Designing a nanobody against a Burkholderiales coiled coil protein

How do you grip a helical surface where greasy side chains lie right beside charged ones? Covering a leucine or a phenylalanine is usually favorable, but covering a neighboring glutamate or lysine strips away water that something must replace. That is the problem posed by our target, a coiled coil domain-containing protein from Burkholderiales. Every structure and every verdict on binding here is computed rather than measured.

The target sequence is MTARDTYVENMKLELDKLNDQLAALEAKAAHARQEAHEQYEQELTKLRAHARDALVKFEELTASGEASWHQWVSDMDRMRDAFIQSFHDAKSRL

The starting nanobody is QVQLVESGGGLVQPGGSLRLSCAASGSTVDIRVMGWYRQAPGEQRESVASMLSSGREIYADSVKGRFTISRDNAKNTVALQMNSLKPEDTAVYYCHALAKDGFRIDTYWGQGTQVTVSS

Predicted structure:
């Protein structure tokens, strides 16, 4: 297993974990009292955007070859970290 | 669950051409990337060509100018036109898909089709 394959697999596992947390929050929002719905949607909108951005970068990473994949690592890490941070921010506001 | 079915492999002389095709079937999911990997005996599997959800095409340096990927999003099929084939292109070619099913990122692989470039 190459360094690229290891990074890609680990990043997929991290993104799966974050997307599972997003799914749990979506489910929580669906059962929230009506007065909380707008606050949940504001936070979910931000989280969904981060999830989308991370997915787009992951697409580019997985399509990259062994010689070129390193150029995407900084952006991929940044997108993953931003996704993580958005959950911390959402938790503080909800 | 997505199933990927490849076709079009075979034996060809150096300088020849082959066209691989891959169709995705099964449950309806958001297929984001479709593409091709290959693996020669004793070597690691490598990315050959991919069509991203944006329509961007990405190729391995070793195949640029010789291989062309195309995708039919309505049918969830991808094709790889391989021209000017060399013995070094001999490998099992695997269709690959990256999909979003609800909140998860899923990857799918075909069973592979043999491409042999030999005199």

Numbering runs sequentially along each chain, with no antibody scheme. In the starting model, the nanobody's CDR1 and CDR2 loops face an acidic patch, where binder R32 forms a salt bridge with target E59, and binder R56 with target E60. Framework residues Y37 and S47 hydrogen-bond to the backbone of target T62 and A63, respectively. From CDR3, L98 and I105 meet target F58, while F103 lies along the target helix from N19 to E26. We compare each variant with the best design so far, which we call the reference.

We begin with L52Y, in CDR2, which is predicted to bind far worse. The original leucine rests against target E60, but with tyrosine the nanobody cannot be placed with confidence. The ring may be too bulky, though we have no reliable contacts to check that against.

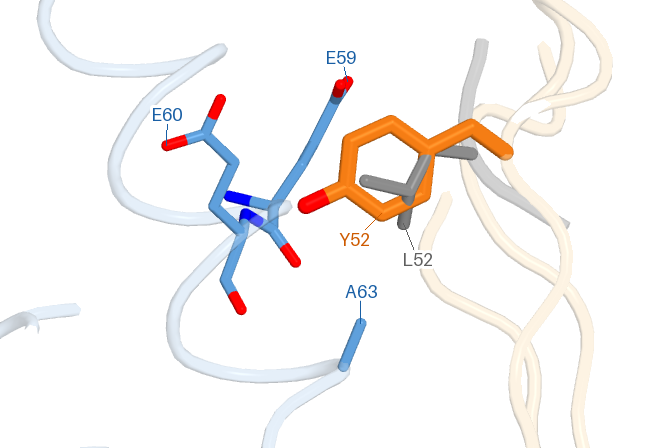
L52Y beside target E59, E60 and A63, with the old side chain gray, the new one orange and target residues blue. Here and below, any dashes link polar atoms that lie close in one sampled model; some don't hold up in repeat predictions, and the text doesn't count them.

S50T+I105V, spanning CDR2 and CDR3, is inferior by the score. Threonine touches target A63 just as serine does. Valine keeps the backbone hydrogen bond to target K12 and the contact with F58, but no longer reaches L15 or L55. Elsewhere, binder L52 leaves target E60, and binder D106 gains a salt bridge to target K12. Reduced hydrophobic coverage is a plausible cause, but we cannot separate the two mutations.

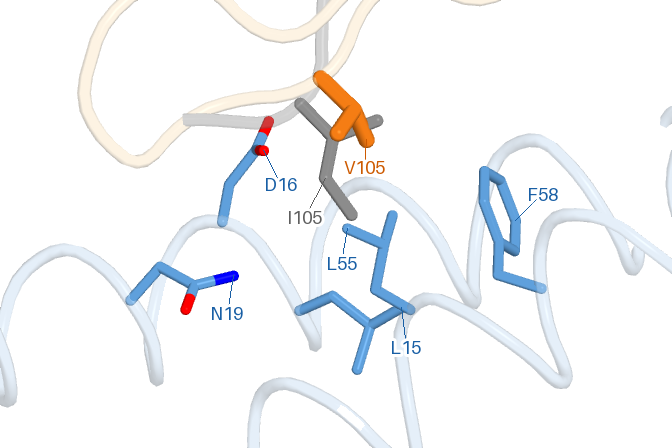
I105V with target L15, D16, N19, L55 and F58.

The CDR3 mutation L98R is predicted to diminish binding. Leucine lies against target F58 and T62; arginine keeps T62, even adding a hydrogen bond, but gives up F58. Binder I105 also loses target L15, while binder R104 gains a salt bridge to target D16. Apparently the new polar contacts do not repay the lost nonpolar ones.

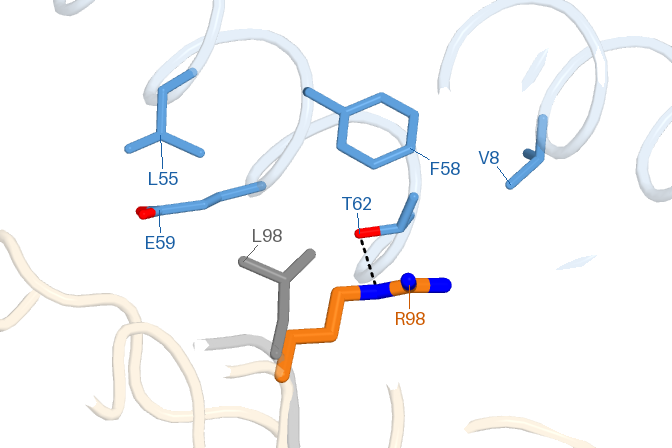
L98R with target V8, L55, F58, E59 and T62.

With I105H, the nanobody is predicted to bind much worse. Isoleucine nestles among target L15, L55 and F58, whereas the histidine variant yields no trustworthy arrangement. A polar ring is presumably a poor partner for three hydrophobic side chains.

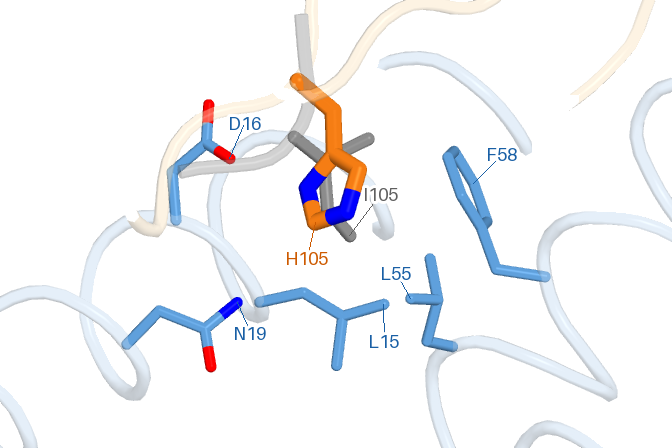
I105H near target L15, L55 and F58.

Back in CDR2, L52H is far inferior by the score. We go from a leucine touching target E60 to a complex too uncertain to interpret. You might expect histidine to suit a glutamate, but it is mostly uncharged at neutral pH, and its shape differs from leucine's.

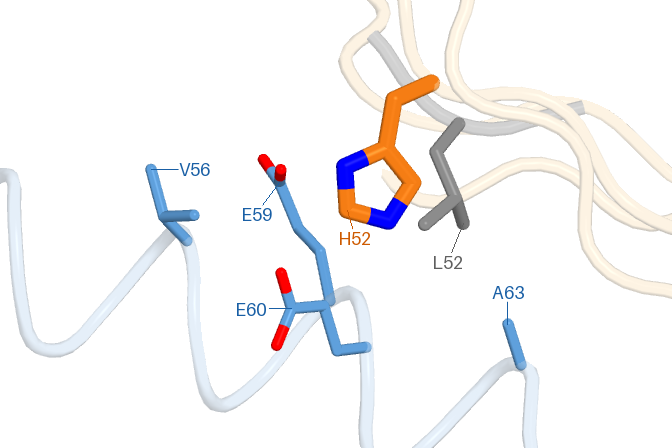
L52H with target V56, E59, E60 and A63.

R56Y+F103Y is predicted to diminish binding sharply. The first mutation removes the charge that pairs with target E60. The second adds a hydroxyl to a ring lying against target N19, L22, A23 and E26. Losing the salt bridge could matter, but with two changes and no dependable model, we cannot assign blame.

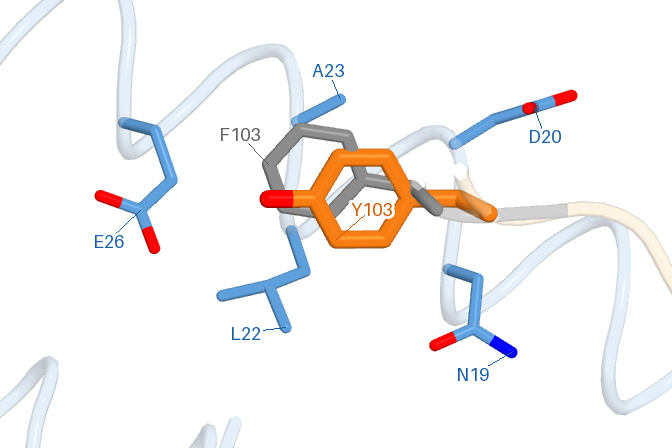
F103Y with target N19, D20, L22, A23 and E26.

T107F, in CDR3, is predicted to boost binding. Threonine has no consistent contact with the target, whereas phenylalanine reaches target V8, K12, F58 and T62. Binder I105 also gains a backbone hydrogen bond to target D16. The ring probably helps by bridging two helical segments, covering nonpolar surface that can include the hydrocarbon stem of the lysine. We carry T107F forward in the reference.

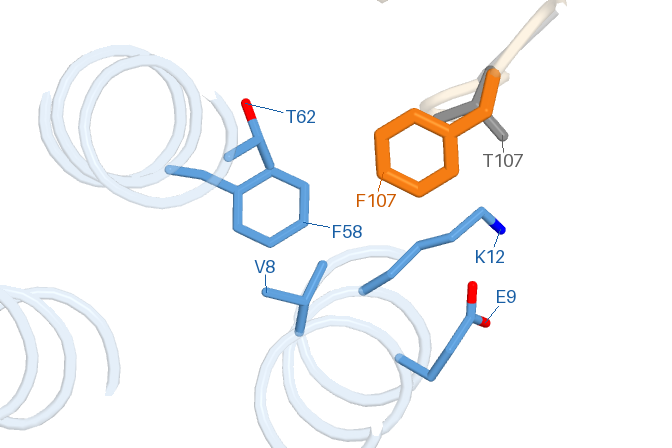
T107F with target V8, E9, K12, F58 and T62.

On that background, L52N is predicted to bind far worse. Leucine now lies against both target E59 and E60, while asparagine only grazes E59, and neighboring binder S53 loses its backbone hydrogen bond to E59. Asparagine is no larger than leucine, so bulk alone cannot explain this position. More likely, leucine's shape and nonpolar character fit the carbon portions of the glutamates and help position the loop.

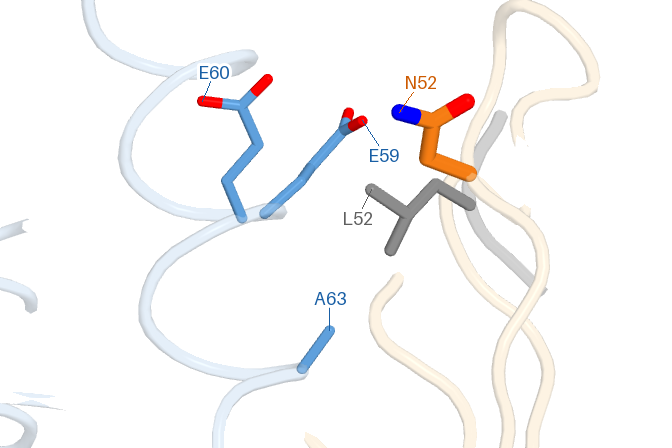
L52N with target E59, E60 and A63.

L98S is inferior to the reference by the score. The small serine gives up leucine's contacts with target F58 and T62 and finds no lasting replacement. Binder S53 also loses its backbone bond to target E59, and binder I58 leaves target A63. Serine and arginine both forfeit F58, which suggests that this position needs a hydrophobic side chain able to reach it.

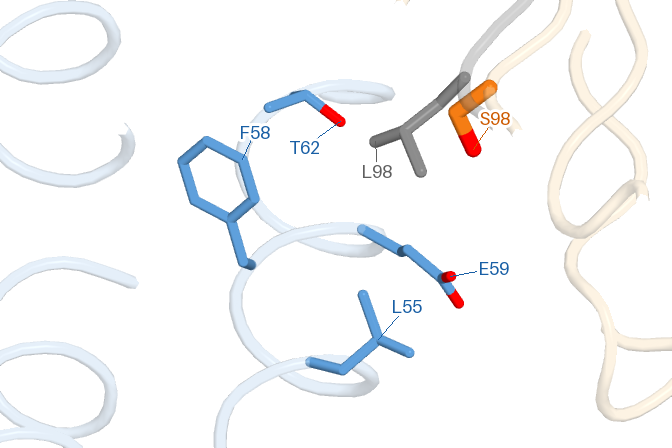
L98S with target L55, F58, E59 and T62.

The CDR3 pair K100L+F103P is predicted to bind better. Lysine only brushes target L55, while leucine settles against it, a natural hydrophobic match. Proline keeps target N19 and A23 and adds D20, but gives up L22, E26 and the backbone hydrogen bond to N19. Binder R104 now leans on target D20, and binder I105 trades packing on target L55 for K12. Proline may also stiffen the loop usefully, although the credit belongs to the pair. Both mutations join T107F in the reference.

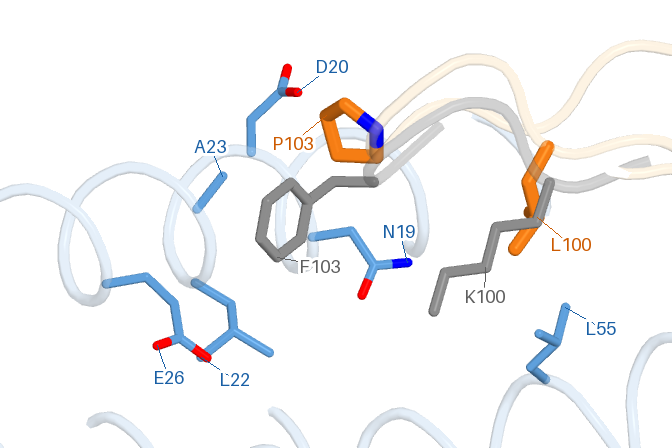
K100L+F103P with target N19, D20, L22, A23, E26 and L55.

F107Y is predicted to diminish binding. Tyrosine retains target K12 and F58 but loses V8 and T62, and binder Y37 loses its hydrogen bond to target R4. The only chemical difference is a hydroxyl, which perhaps shifts the ring because it needs both room and a polar partner.

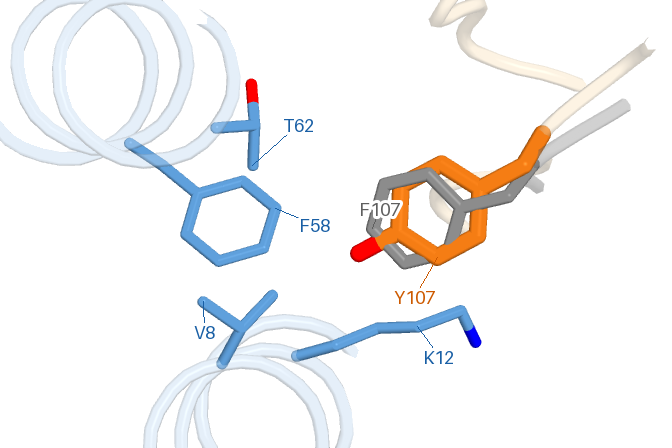
F107Y with target V8, K12, F58 and T62.

L100I leaves predicted binding about the same. Either isomer rests against target L55, so the exact branching seems unimportant here. Binder R104 stops packing against target D20, at no evident cost. The reference keeps its leucine.

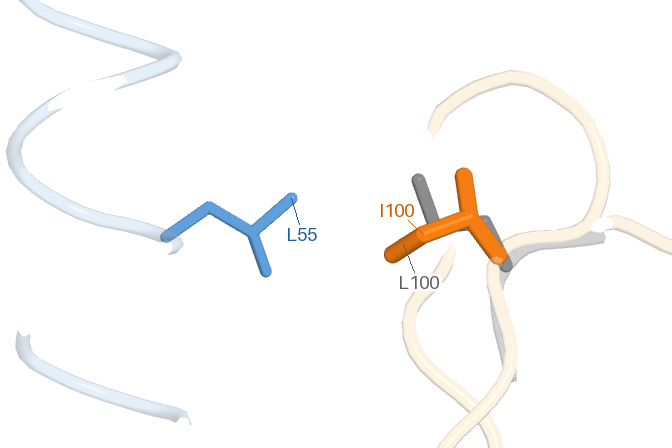
L100I beside target L55.

With P103L, the design is predicted to bind worse. Leucine still touches target N19 and A23, but both it and binder R104 lose their packing against target D20. We have just seen that R104 contact disappear harmlessly, so proline's own fit, or its restraint on the backbone, is the likelier explanation.

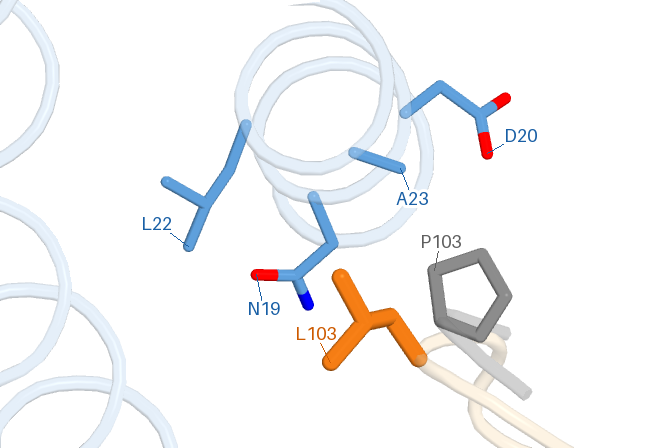
P103L with target N19, D20, L22 and A23.

I58V+L100F, in CDR2 and CDR3, is far inferior by the score. Yet valine still touches target A63, and phenylalanine still touches target L55, just like the residues they replace. The contacts do not explain this large drop, and neither mutation is tested alone.

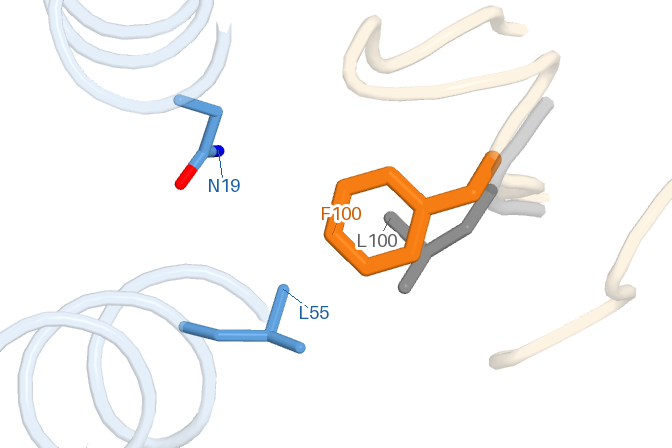
L100F with target N19 and L55.

P103R+I105W is predicted to diminish binding greatly. Arginine keeps target N19 and A23 but loses D20. Tryptophan preserves the backbone bonds to target K12 and D16 and the packing on K12 and F58, while exchanging L15 for L55. Meanwhile binder L52, L100 and R104 lose their packing against target E60, L55 and D20, respectively. Together, the larger side chains may be nudging other parts of the interface out of place.

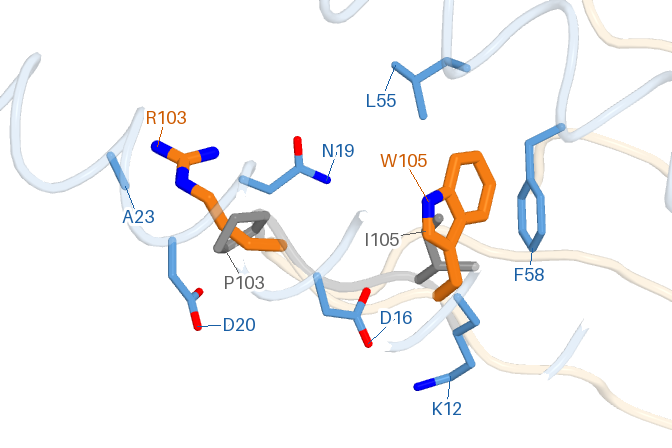
P103R+I105W with target K12, D16, N19, D20, A23, L55 and F58.

L52Y+R104Y is predicted to bind much worse, and the nanobody docks differently. Binder position 52 moves from target E59 and E60 to K12, L55 and F58. Binder position 104 abandons target D16 and its salt bridge with D20 for T45, R48 and A49. These contacts belong to another arrangement altogether, so they say little about how either tyrosine would fit the original one.

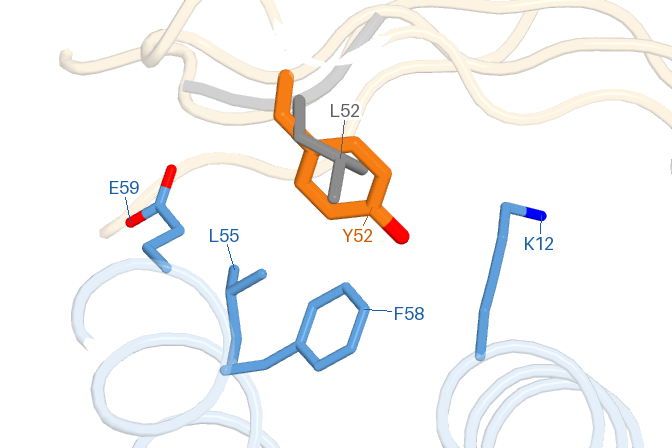
L52Y with target K12, L55, F58 and E59, the old binder laid onto the new pose.

F107W is predicted to bind worse than the reference. Tryptophan keeps target V8, K12 and F58 but loses T62. Binder I58 leaves target A63, while binder R32 gains packing against target E59. As with tyrosine at this position, a larger, more polar ring seems to fit less well than phenylalanine.

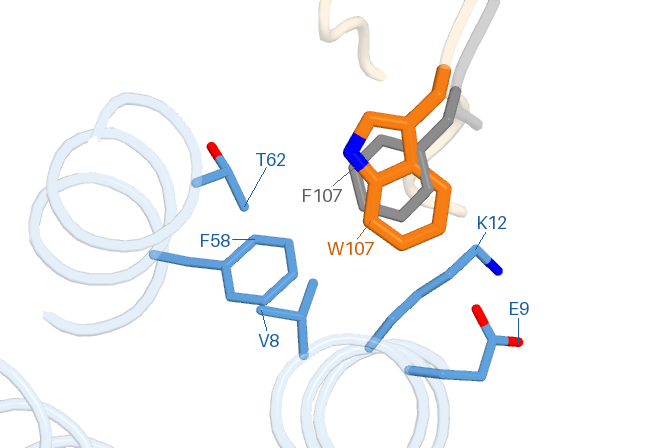
F107W with target V8, E9, K12, F58 and T62.

P103H+I105E is far inferior by the score. In the reference, proline lies against target N19, D20 and A23, and isoleucine against K12, L15 and F58; the variant has no reliable placement. Burying a glutamate in that largely nonpolar spot, close to target D16, should be costly, though losing the proline may contribute too.

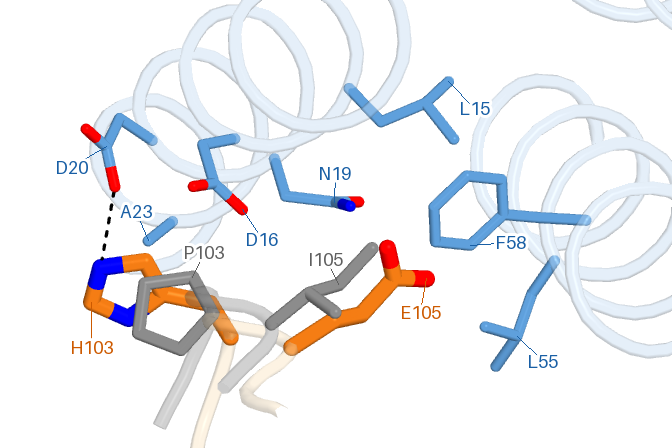
P103H+I105E with target L15, D16, N19, D20, A23, L55 and F58.

The best design overall is therefore K100L+F103P+T107F. It is predicted to bind far better than the start, and its interface is modelled with confidence.

Its sequence is QVQLVESGGGLVQPGGSLRLSCAASGSTVDIRVMGWYRQAPGEQRESVASMLSSGREIYADSVKGRFTISRDNAKNTVALQMNSLKPEDTAVYYCHALALDGPRIDFYWGQGTQVTVSS

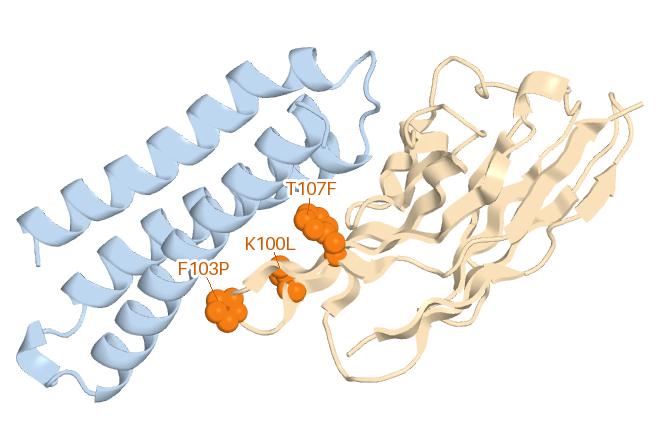
The whole final complex, with the target pale blue, the binder pale orange and the side chains that differ from the start as orange spheres.

So what does this target want from a binder? The predictions favor a closely fitted hydrophobic CDR3. Binder L98, I105 and F107 gather around target F58, with phenylalanine preferred at 107 over threonine, tyrosine and tryptophan. Leucine or isoleucine at binder position 100 covers target L55, and proline at 103 suits the helix around target N19 and D20.

Around that core, the favored model keeps binder R32, R56 and R104 paired with target E59, E60 and D20, along with the hydrogen bonds from binder Y37, S47 and S53. It also keeps leucine at binder position 52, despite the acidic surroundings. The predictions argue against polar or charged replacements at 52, 98 and 105, and against assuming that a bigger ring improves a contact that already fits.